# Editing a minibinder against an AsnC family regulator

The target is a bacterial transcriptional regulator of the AsnC family. Its site consists of a strand near the C-terminus, the loop that follows and a neighboring helix. The binder, a 76-residue miniprotein, lays its second strand alongside the target's strand, pairing backbone with backbone.

Target sequence: MLDDLDRRILRFLQSDPAVPLSEVAEHCKSQIATVSRRLDRLMKNGVLRGQHAIIDWVALGYEVEVSLRFTLDKTYPKAFQDFLNAARQIHQVIEIQTFLGRVDVRLSIVARDMSDYRRLYQDEILNLPHIAELEALMHVTTLKISEELPL

Starting binder: GETIVIPINFDDDDDDDDDDDFDEEFDEIIKKVKKIAKKAKDDIEIFIYYKMSGSMLKKANNAFLEKLIKALKKLL

Structure prediction before any mutation:
Amino acid sequence: MLDDLDRRILRFLQSDPAVPLSEVAEHCKSQIATVSRRLDRLMKNGVLRGQHAIIDWVALGYEVEVSLRFTLDKTYPKAFQDFLNAARQIHQVIEIQTFLGRVDVRLSIVARDMSDYRRLYQDEILNLPHIAELEALMHVTTLKISEELPL
Amino acid sequence: GETIVIPINFDDDDDDDDDDDFDEEFDEIIKKVKKIAKKAKDDIEIFIYYKMSGSMLKKANNAFLEKLIKALKKLL
Repeated sequence: MLDDLDRRILRFLQSDPAVPLSEVAEHCKSQIATVSRRLDRLMKNGVLRGQHAIIDWVALGYEVEVSLRFTLDKTYPKAFQDFLNAARQIHQVIEIQTFLGRVDVRLSIVARDMSDYRRLYQDEILNLPHIAELEALMHVTTLKISEELPL
Repeated sequence: GETIVIPINFDDDDDDDDDDDFDEEFDEIIKKVKKIAKKAKDDIEIFIYYKMSGSMLKKANNAFLEKLIKALKKLL
């Protein structure tokens, strides 16, 4: 169970995740050793799962974003396991979600351009096992509103 | 902001359509997007949606999608 110190540590890290442990300890009015042990425990028990960067994929040259939603052929006993294991090997899959319902798995995919996406689809996506249906939601662009300057 | 989702149906692939027929469907989509953009007060995100199953899964090359994407990006 989380106590008050655990909660203070987590709140501070949520707002300032890059700070050194000495600053965490000072903010929480605790010792560095105590904070370090608490963080280790929080990571081991899964309360603190890590830190993640939010990445602008366009800035890295990925101009195509696609959400692929799959319905699997569940007549195969390991359909989910086989599919997920294969999908994790695809470097351009940046997120995987599983569902209970008609859609079984969603993949978030980035590609440099449409040529790269067609290669990815043909060479890697179609090789995923047990696909029954695929639905694609492709982000095309954002239209900027220019009512102020209709030049 | 607002979101436009453009559904594309790939189940009509046996037609020997000319580019002119392709252009009519294309122009209707562009016309609808322009109409929505005129009324919008915030930025608009544009998406294309399509569904594939069975033998249609192997249709990778899609000249219509590429033309549509180019046209939608040129609306600005």

All structures and outcomes here are model predictions, untested by experiment. Each design edits the binder and is compared with the best design so far.

## 1. Positions 43, 53 and 66

Q: What happens on changing aspartate 43 to glutamine, serine 53 to leucine and glutamate 66 to glutamine?

A: The combination is predicted to be very harmful. The binder's Asp43 and Glu66 form salt bridges with the target's Lys144 and Arg118, and Ser53 rests against its Glu133. Losing both charges may matter, but the new design has no reliable placement to inspect.

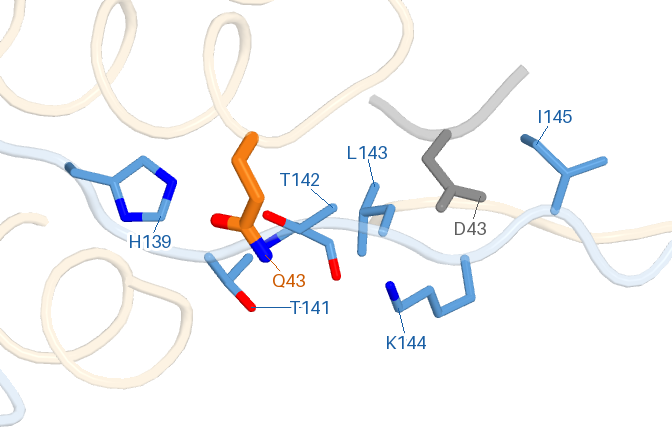
Aspartate 43 to glutamine, overlaid on the earlier pose near target Lys144 and Ile145, with the old side chain gray, the new one orange and target residues blue. These views use one predicted model apiece and draw its polar contacts as dashes; only those that persist from model to model count as bonds in the text.

## 2. Positions 40, 51 and 60

Q: How does the binder fare with alanine 40 to glutamine, lysine 51 to alanine and alanine 60 to glycine?

A: These edits are expected to reduce affinity. They remove the side chains that pair with target Glu133 (Lys51) and touch target Tyr121 (Ala60), while Ala40 only grazes target Ile145. The new pose is uncertain, and no single edit can be blamed.

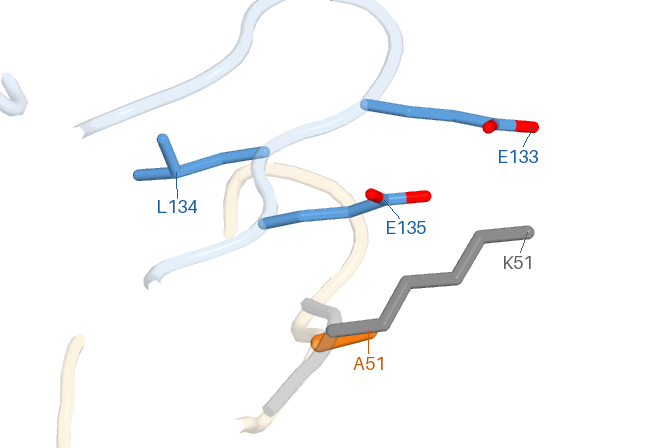
Lysine 51 to alanine, near target Glu133 and Glu135.

## 3. Position 47

Q: What does phenylalanine 47 to tyrosine do?

A: It is predicted to be harmless, though no improvement. Either ring lies against target Leu137, Met138 and His139, so the added hydroxyl seems to contribute little. Phe47 stays.

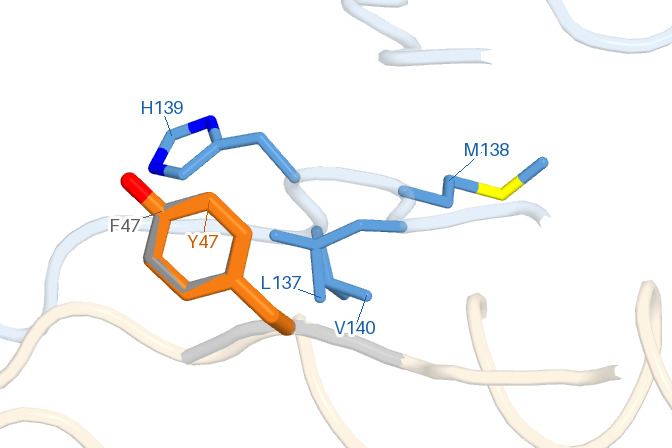
Phenylalanine 47 to tyrosine, near target Leu137, Met138 and His139.

## 4. Positions 47 and 66

Q: What about phenylalanine 47 to methionine with glutamate 66 to glutamine?

A: The pair is predicted to be harmful. Methionine keeps target Leu137 and His139 but misses Met138, and neutral Gln66 gives up the salt bridge to target Arg118. Either loss could be responsible.

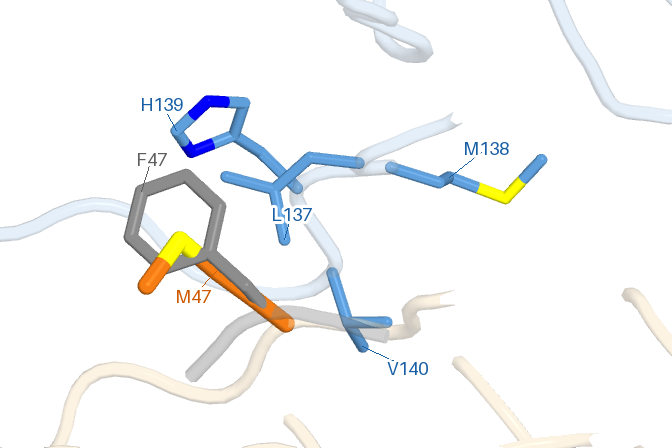
Phenylalanine 47 to methionine, near target Leu137, Met138 and His139.

## 5. Position 62

Q: What follows from asparagine 62 to leucine?

A: This edit is expected to enhance affinity, and it is carried forward. The loop asparagine has no lasting contact, whereas leucine nestles against Tyr117, Arg118 and Tyr121 on the target's helix. Their rings and aliphatic stem probably suit a nonpolar partner. The binder's Gly54 also gains a backbone hydrogen bond with target Ala132.

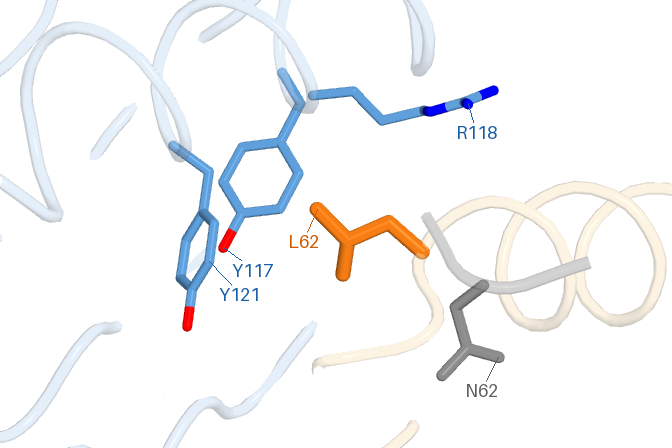
Asparagine 62 to leucine, near target Tyr117, Arg118 and Tyr121.

## 6. Position 51

Q: What is the effect of lysine 51 to arginine?

A: The swap is predicted to be harmless, with no clear gain. Both positive side chains lie against target Glu133 and Glu135 and form a salt bridge with Glu133. Arginine avoids lysine's closeness to the like-charged target Arg102, to no evident benefit. Lys51 stays.

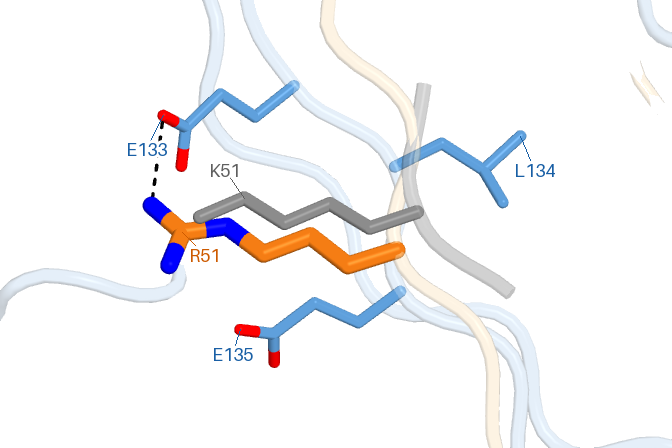
Lysine 51 to arginine, near target Glu133 and Glu135.

## 7. Positions 50, 51 and 60

Q: How do tyrosine 50 to valine, lysine 51 to methionine and alanine 60 to serine work together?

A: They are expected to reduce affinity sharply. The binder's Tyr50 hydrogen-bonds to target Tyr117 and covers Ala136 and Met138, a reach valine lacks. Methionine cannot form a salt bridge with target Glu133, and serine adds polarity beside target Tyr121. Without a dependable pose, these explanations remain guesses.

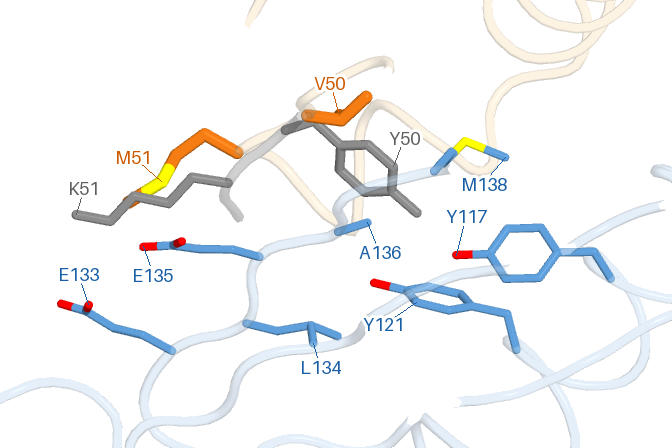
Tyrosine 50 to valine and lysine 51 to methionine, near target Tyr117, Glu133 and Met138.

## 8. Positions 40, 50 and 53

Q: What comes of alanine 40 to leucine, tyrosine 50 to lysine and serine 53 to threonine?

A: This set is predicted to be very harmful, and its placement is unresolved. The binder's Ala40 and Ser53 originally touch target Ile145 and Glu133. Replacing Tyr50's ring with a charge beside nonpolar target Ala136 and Met138 is a plausible cause, though it is not isolated.

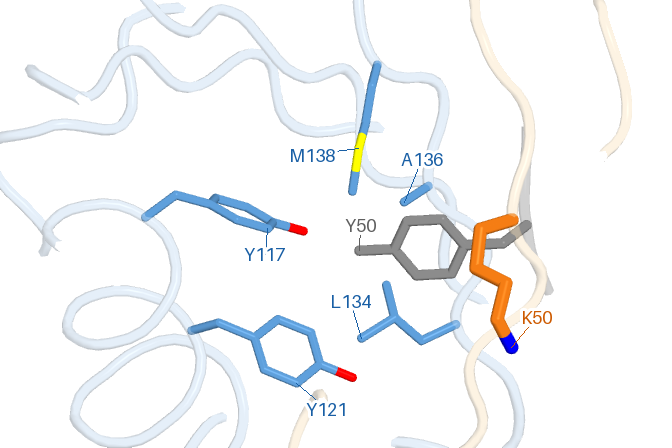
Tyrosine 50 to lysine, near target Tyr117, Ala136 and Met138.

## 9. Position 57

Q: How does leucine 57 to tryptophan turn out?

A: It is expected to reduce affinity. Leucine, in the binder's second helix, fits against target Ile131 and Leu134, and its backbone hydrogen-bonds to target Tyr121. Tryptophan loses these contacts and meets target Leu126 instead, suggesting that it is too bulky for leucine's place.

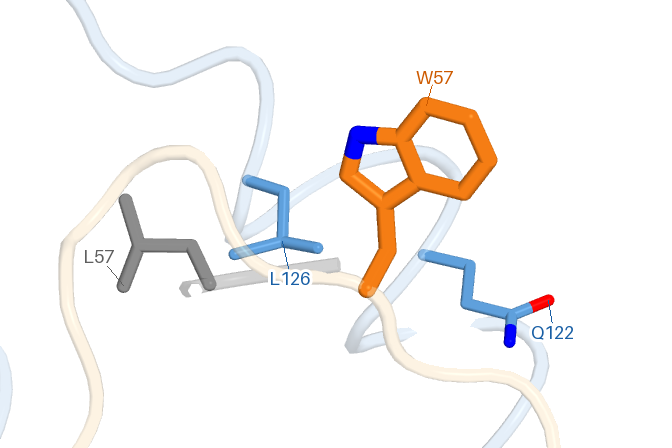
Leucine 57 to tryptophan, with the old binder overlaid on the new pose, near target Gln122 and Leu126.

## 10. Positions 45 and 76

Q: What happens with glutamate 45 to aspartate and leucine 76 to asparagine?

A: The pair is predicted to be helpful, and both edits are kept. Glu45 only brushes the target, but the shorter aspartate hydrogen-bonds to its Thr142. At the binder's end, Asn76 retains leucine's contact with target Leu143 and adds hydrogen bonds to the backbone of Thr142 and Lys144. These bonds may outweigh the lost contact between binder Ile46 and target Thr141, though neither edit is tested alone.

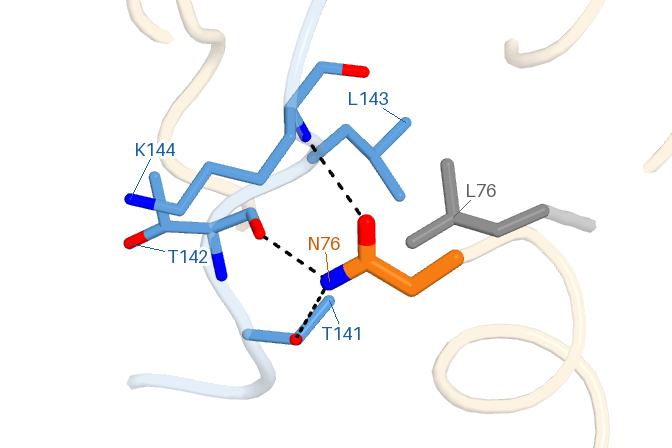
Leucine 76 to asparagine, near target Thr142, Leu143 and Lys144.

## 11. Positions 40 and 69

Q: What do alanine 40 to lysine and isoleucine 69 to valine do?

A: A large reduction in affinity is expected. Lysine only skims target Ile145, against which alanine sits snugly, while valine keeps isoleucine's contacts with target Met114 and Val140. Farther off, the binder's Leu57 trades target Leu126, Ile131 and Leu134 for Tyr121. That shift may contribute, but its cause is unclear.

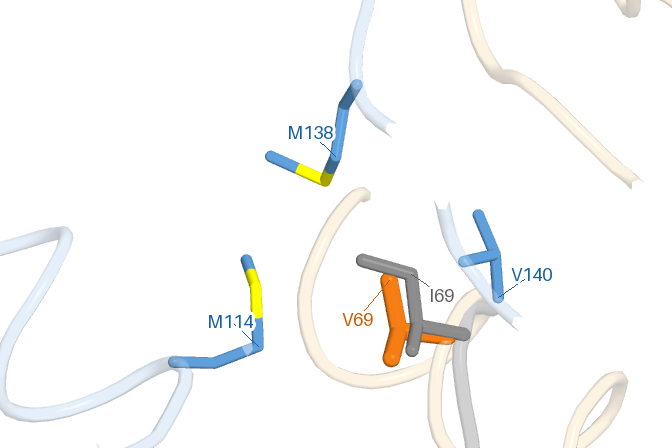
Isoleucine 69 to valine, near target Met114, Met138 and Val140.

## 12. Positions 42, 51 and 52

Q: What about aspartate 42 to threonine, lysine 51 to glutamine and methionine 52 to alanine?

A: Together they are predicted to be harmful. Position 42 stays at the fringe of target Ile145. Ala52 keeps the backbone pairing with target Leu134 and gains contacts with Leu134 and Tyr121. Gln51 still touches target Glu135 but loses the Glu133 salt bridge, which may outweigh those gains.

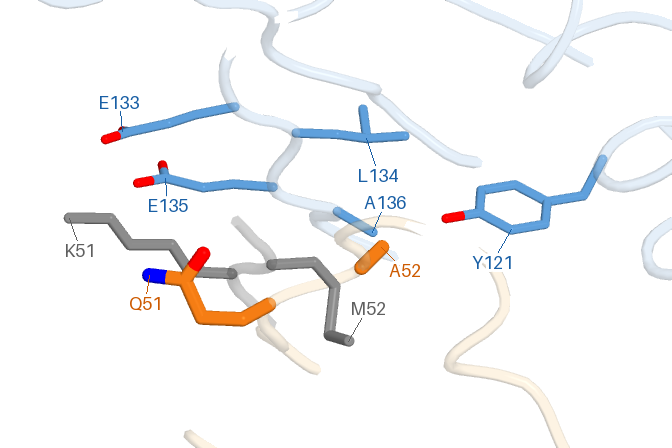
Methionine 52 to alanine and lysine 51 to glutamine, near target Tyr121, Glu133 and Leu134.

## 13. Position 49

Q: What is the result of tyrosine 49 to asparagine?

A: The edit is expected to reduce affinity. Both side chains touch and hydrogen-bond to target Glu135, so the contacts do not explain the decline.

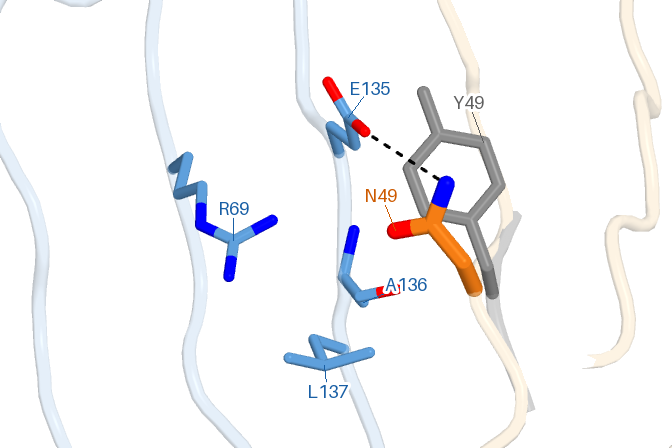
Tyrosine 49 to asparagine, near target Arg69, Glu135 and Leu137.

## 14. Positions 49, 52 and 60

Q: What happens when tyrosine 49 to asparagine comes with methionine 52 to valine and alanine 60 to histidine?

A: This combination is predicted to be helpful, and all three edits are carried forward. Asn49 now reaches target Arg69 with a hydrogen bond and touches Leu137, while keeping Glu135. Valine, well suited to strands, adds packing against target Leu134. His60 goes beyond alanine's simple contact with target Tyr121, hydrogen-bonding to it and touching Leu126. The backbone bonds from binder Gly54 and Leu57 are lost. Since Asn49 alone is unfavorable, the gain appears to need one or both companion edits.

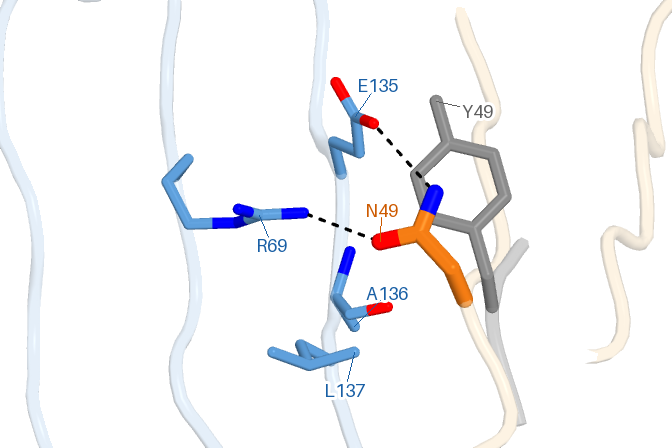
Tyrosine 49 to asparagine, with target Arg69, Glu135, Ala136 and Leu137.

## 15. Position 42

Q: What does aspartate 42 to glutamate do?

A: It is predicted to be very harmful. Both residues hardly reach target Ile145, so local contacts offer no explanation. Elsewhere, the binder's Tyr50 loses its packing on target Tyr121, His60 loses its hydrogen bond there, and Lys51 approaches the positive target Arg102. The longer loop residue may shift the pose indirectly.

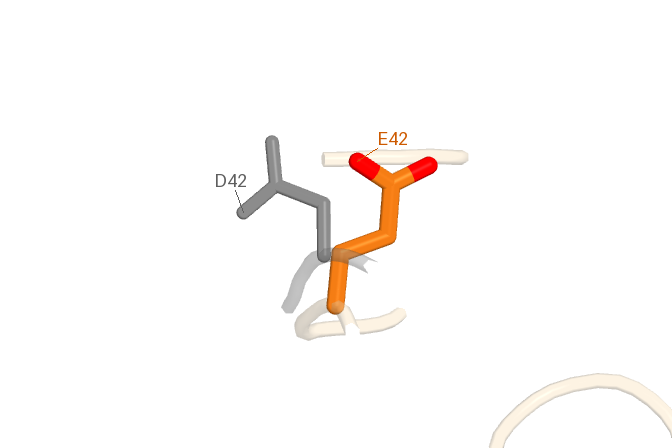
Aspartate 42 to glutamate, with the old binder overlaid on the new pose and no target residue near enough to draw.

## 16. Position 37

Q: How does alanine 37 to isoleucine fare?

A: Affinity is expected to stay about the same. The larger side chain, in the binder's first helix, makes firmer contact with target Leu143. However, binder Asp45 loses packing on target His139, and Asn76 loses a hydrogen bond to target Thr141, perhaps cancelling the gain. Ala37 stays.

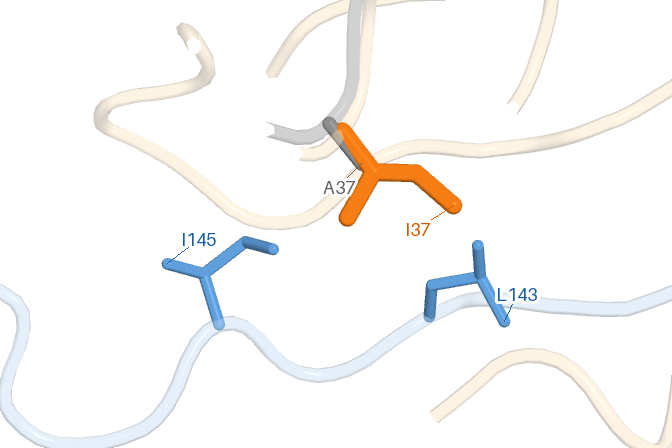
Alanine 37 to isoleucine, near target Leu143 and Ile145.

## 17. Positions 46 and 47

Q: What follows from isoleucine 46 to valine and phenylalanine 47 to isoleucine?

A: The pair is expected to reduce affinity. Backbone pairing survives, but Val46 stops packing against target Val140, and Ile47 misses target Met138. As with methionine at 47, the missing ring may matter, although both designs carry a second edit.

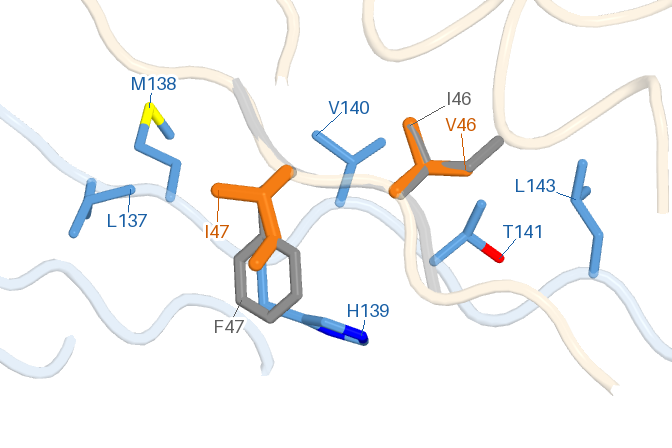
Isoleucine 46 to valine and phenylalanine 47 to isoleucine, near target Met138, Val140 and Leu143.

## 18. Positions 41, 44 and 49

Q: What comes of lysine 41 to phenylalanine, isoleucine 44 to aspartate and asparagine 49 to threonine?

A: The set is predicted to be very harmful. Position 41 loses its faint contact with target Ile145. Asp44 loses isoleucine's packing there and its backbone pairing with target Leu143, while neighboring Asp43 lets go of target Lys144. Thr49 keeps target Leu137 but bonds to neither Arg69 nor Glu135. A charge in Ile44's nonpolar setting may loosen this end of the strand, but the blame cannot be divided.

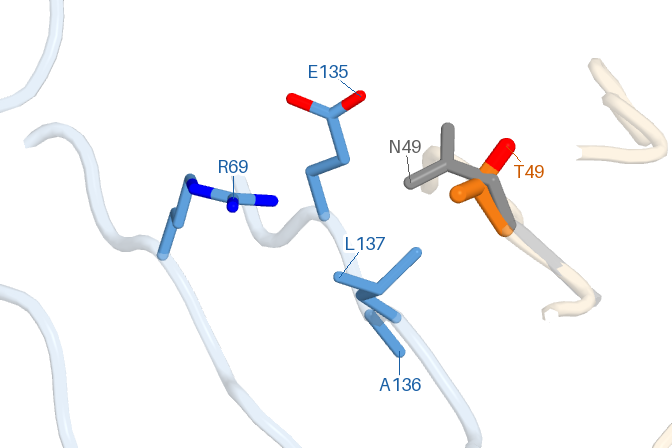
Asparagine 49 to threonine, near target Arg69, Glu135 and Leu137.

## 19. Positions 43 and 46

Q: What about aspartate 43 to serine with isoleucine 46 to leucine?

A: These edits are predicted to be harmless but bring no gain, so neither is kept. Serine gives up the salt bridge to target Lys144 and the hydrogen bond to Ile145's backbone. Leucine keeps the strand pairing and touches target Thr141 and Leu143, but no longer packs against Val140. The lost contacts seem dispensable here, so they may not explain the earlier declines involving these positions.

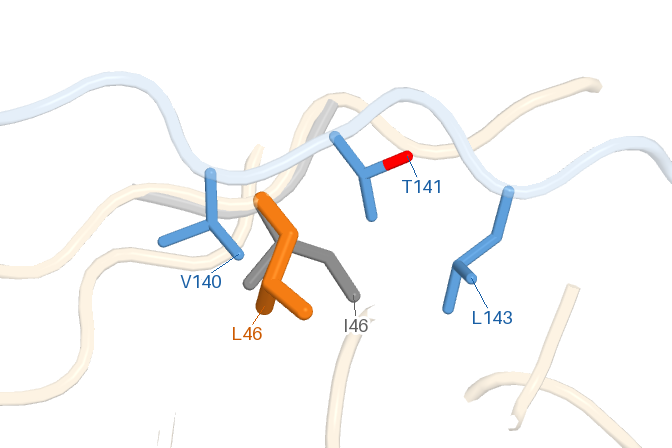
Isoleucine 46 to leucine, near target Val140, Thr141 and Leu143.

## What this target wants

The best design overall is design 14, predicted to be far better than the start, with a confidently modelled interface. It carries asparagine 62 to leucine, glutamate 45 to aspartate, leucine 76 to asparagine, tyrosine 49 to asparagine, methionine 52 to valine and alanine 60 to histidine.

Final binder: GETIVIPINFDDDDDDDDDDDFDEEFDEIIKKVKKIAKKAKDDIDIFINYKVSGSMLKKHNLAFLEKLIKALKKLN

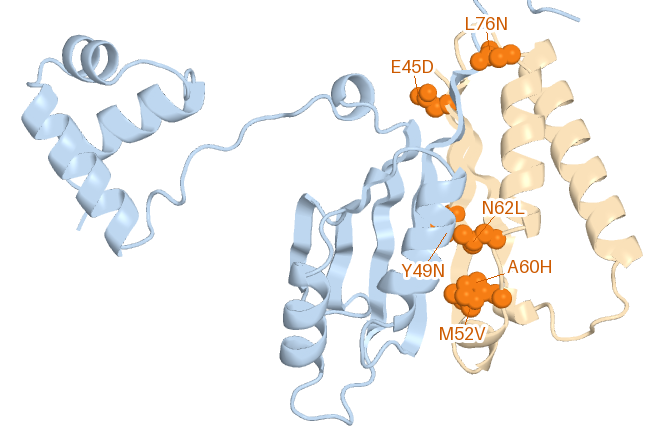
The final complex, with the target pale blue, the binder pale orange and side chains that differ from the start as orange spheres.

The predictions favor a binder strand, positions 44 to 52, paired with the target's backbone from Leu143 to Leu134. Along it, they favor nonpolar side chains at 44 and 46, an aromatic ring at 47, tyrosine at 50 and a positive charge at 51 facing target Glu133. Asp45 and Asn76 together supply hydrogen bonds around target Thr142.

Against the target's helix and nearby nonpolar residues, the predictions favor leucine at binder positions 57 and 62. His60, Val52 and Asn49 are favored as a set. The binder's Glu66 and Ile69 complete this face, meeting target Arg118 and Met114.

The predictions argue against tryptophan at 57, glutamate at 42 and asparagine at 49 on its own. Less certainly, since the edits come in groups, they disfavor removing the rings at 47 and 50, neutralizing 51 or 66, enlarging Ala40 and placing a charge at 44.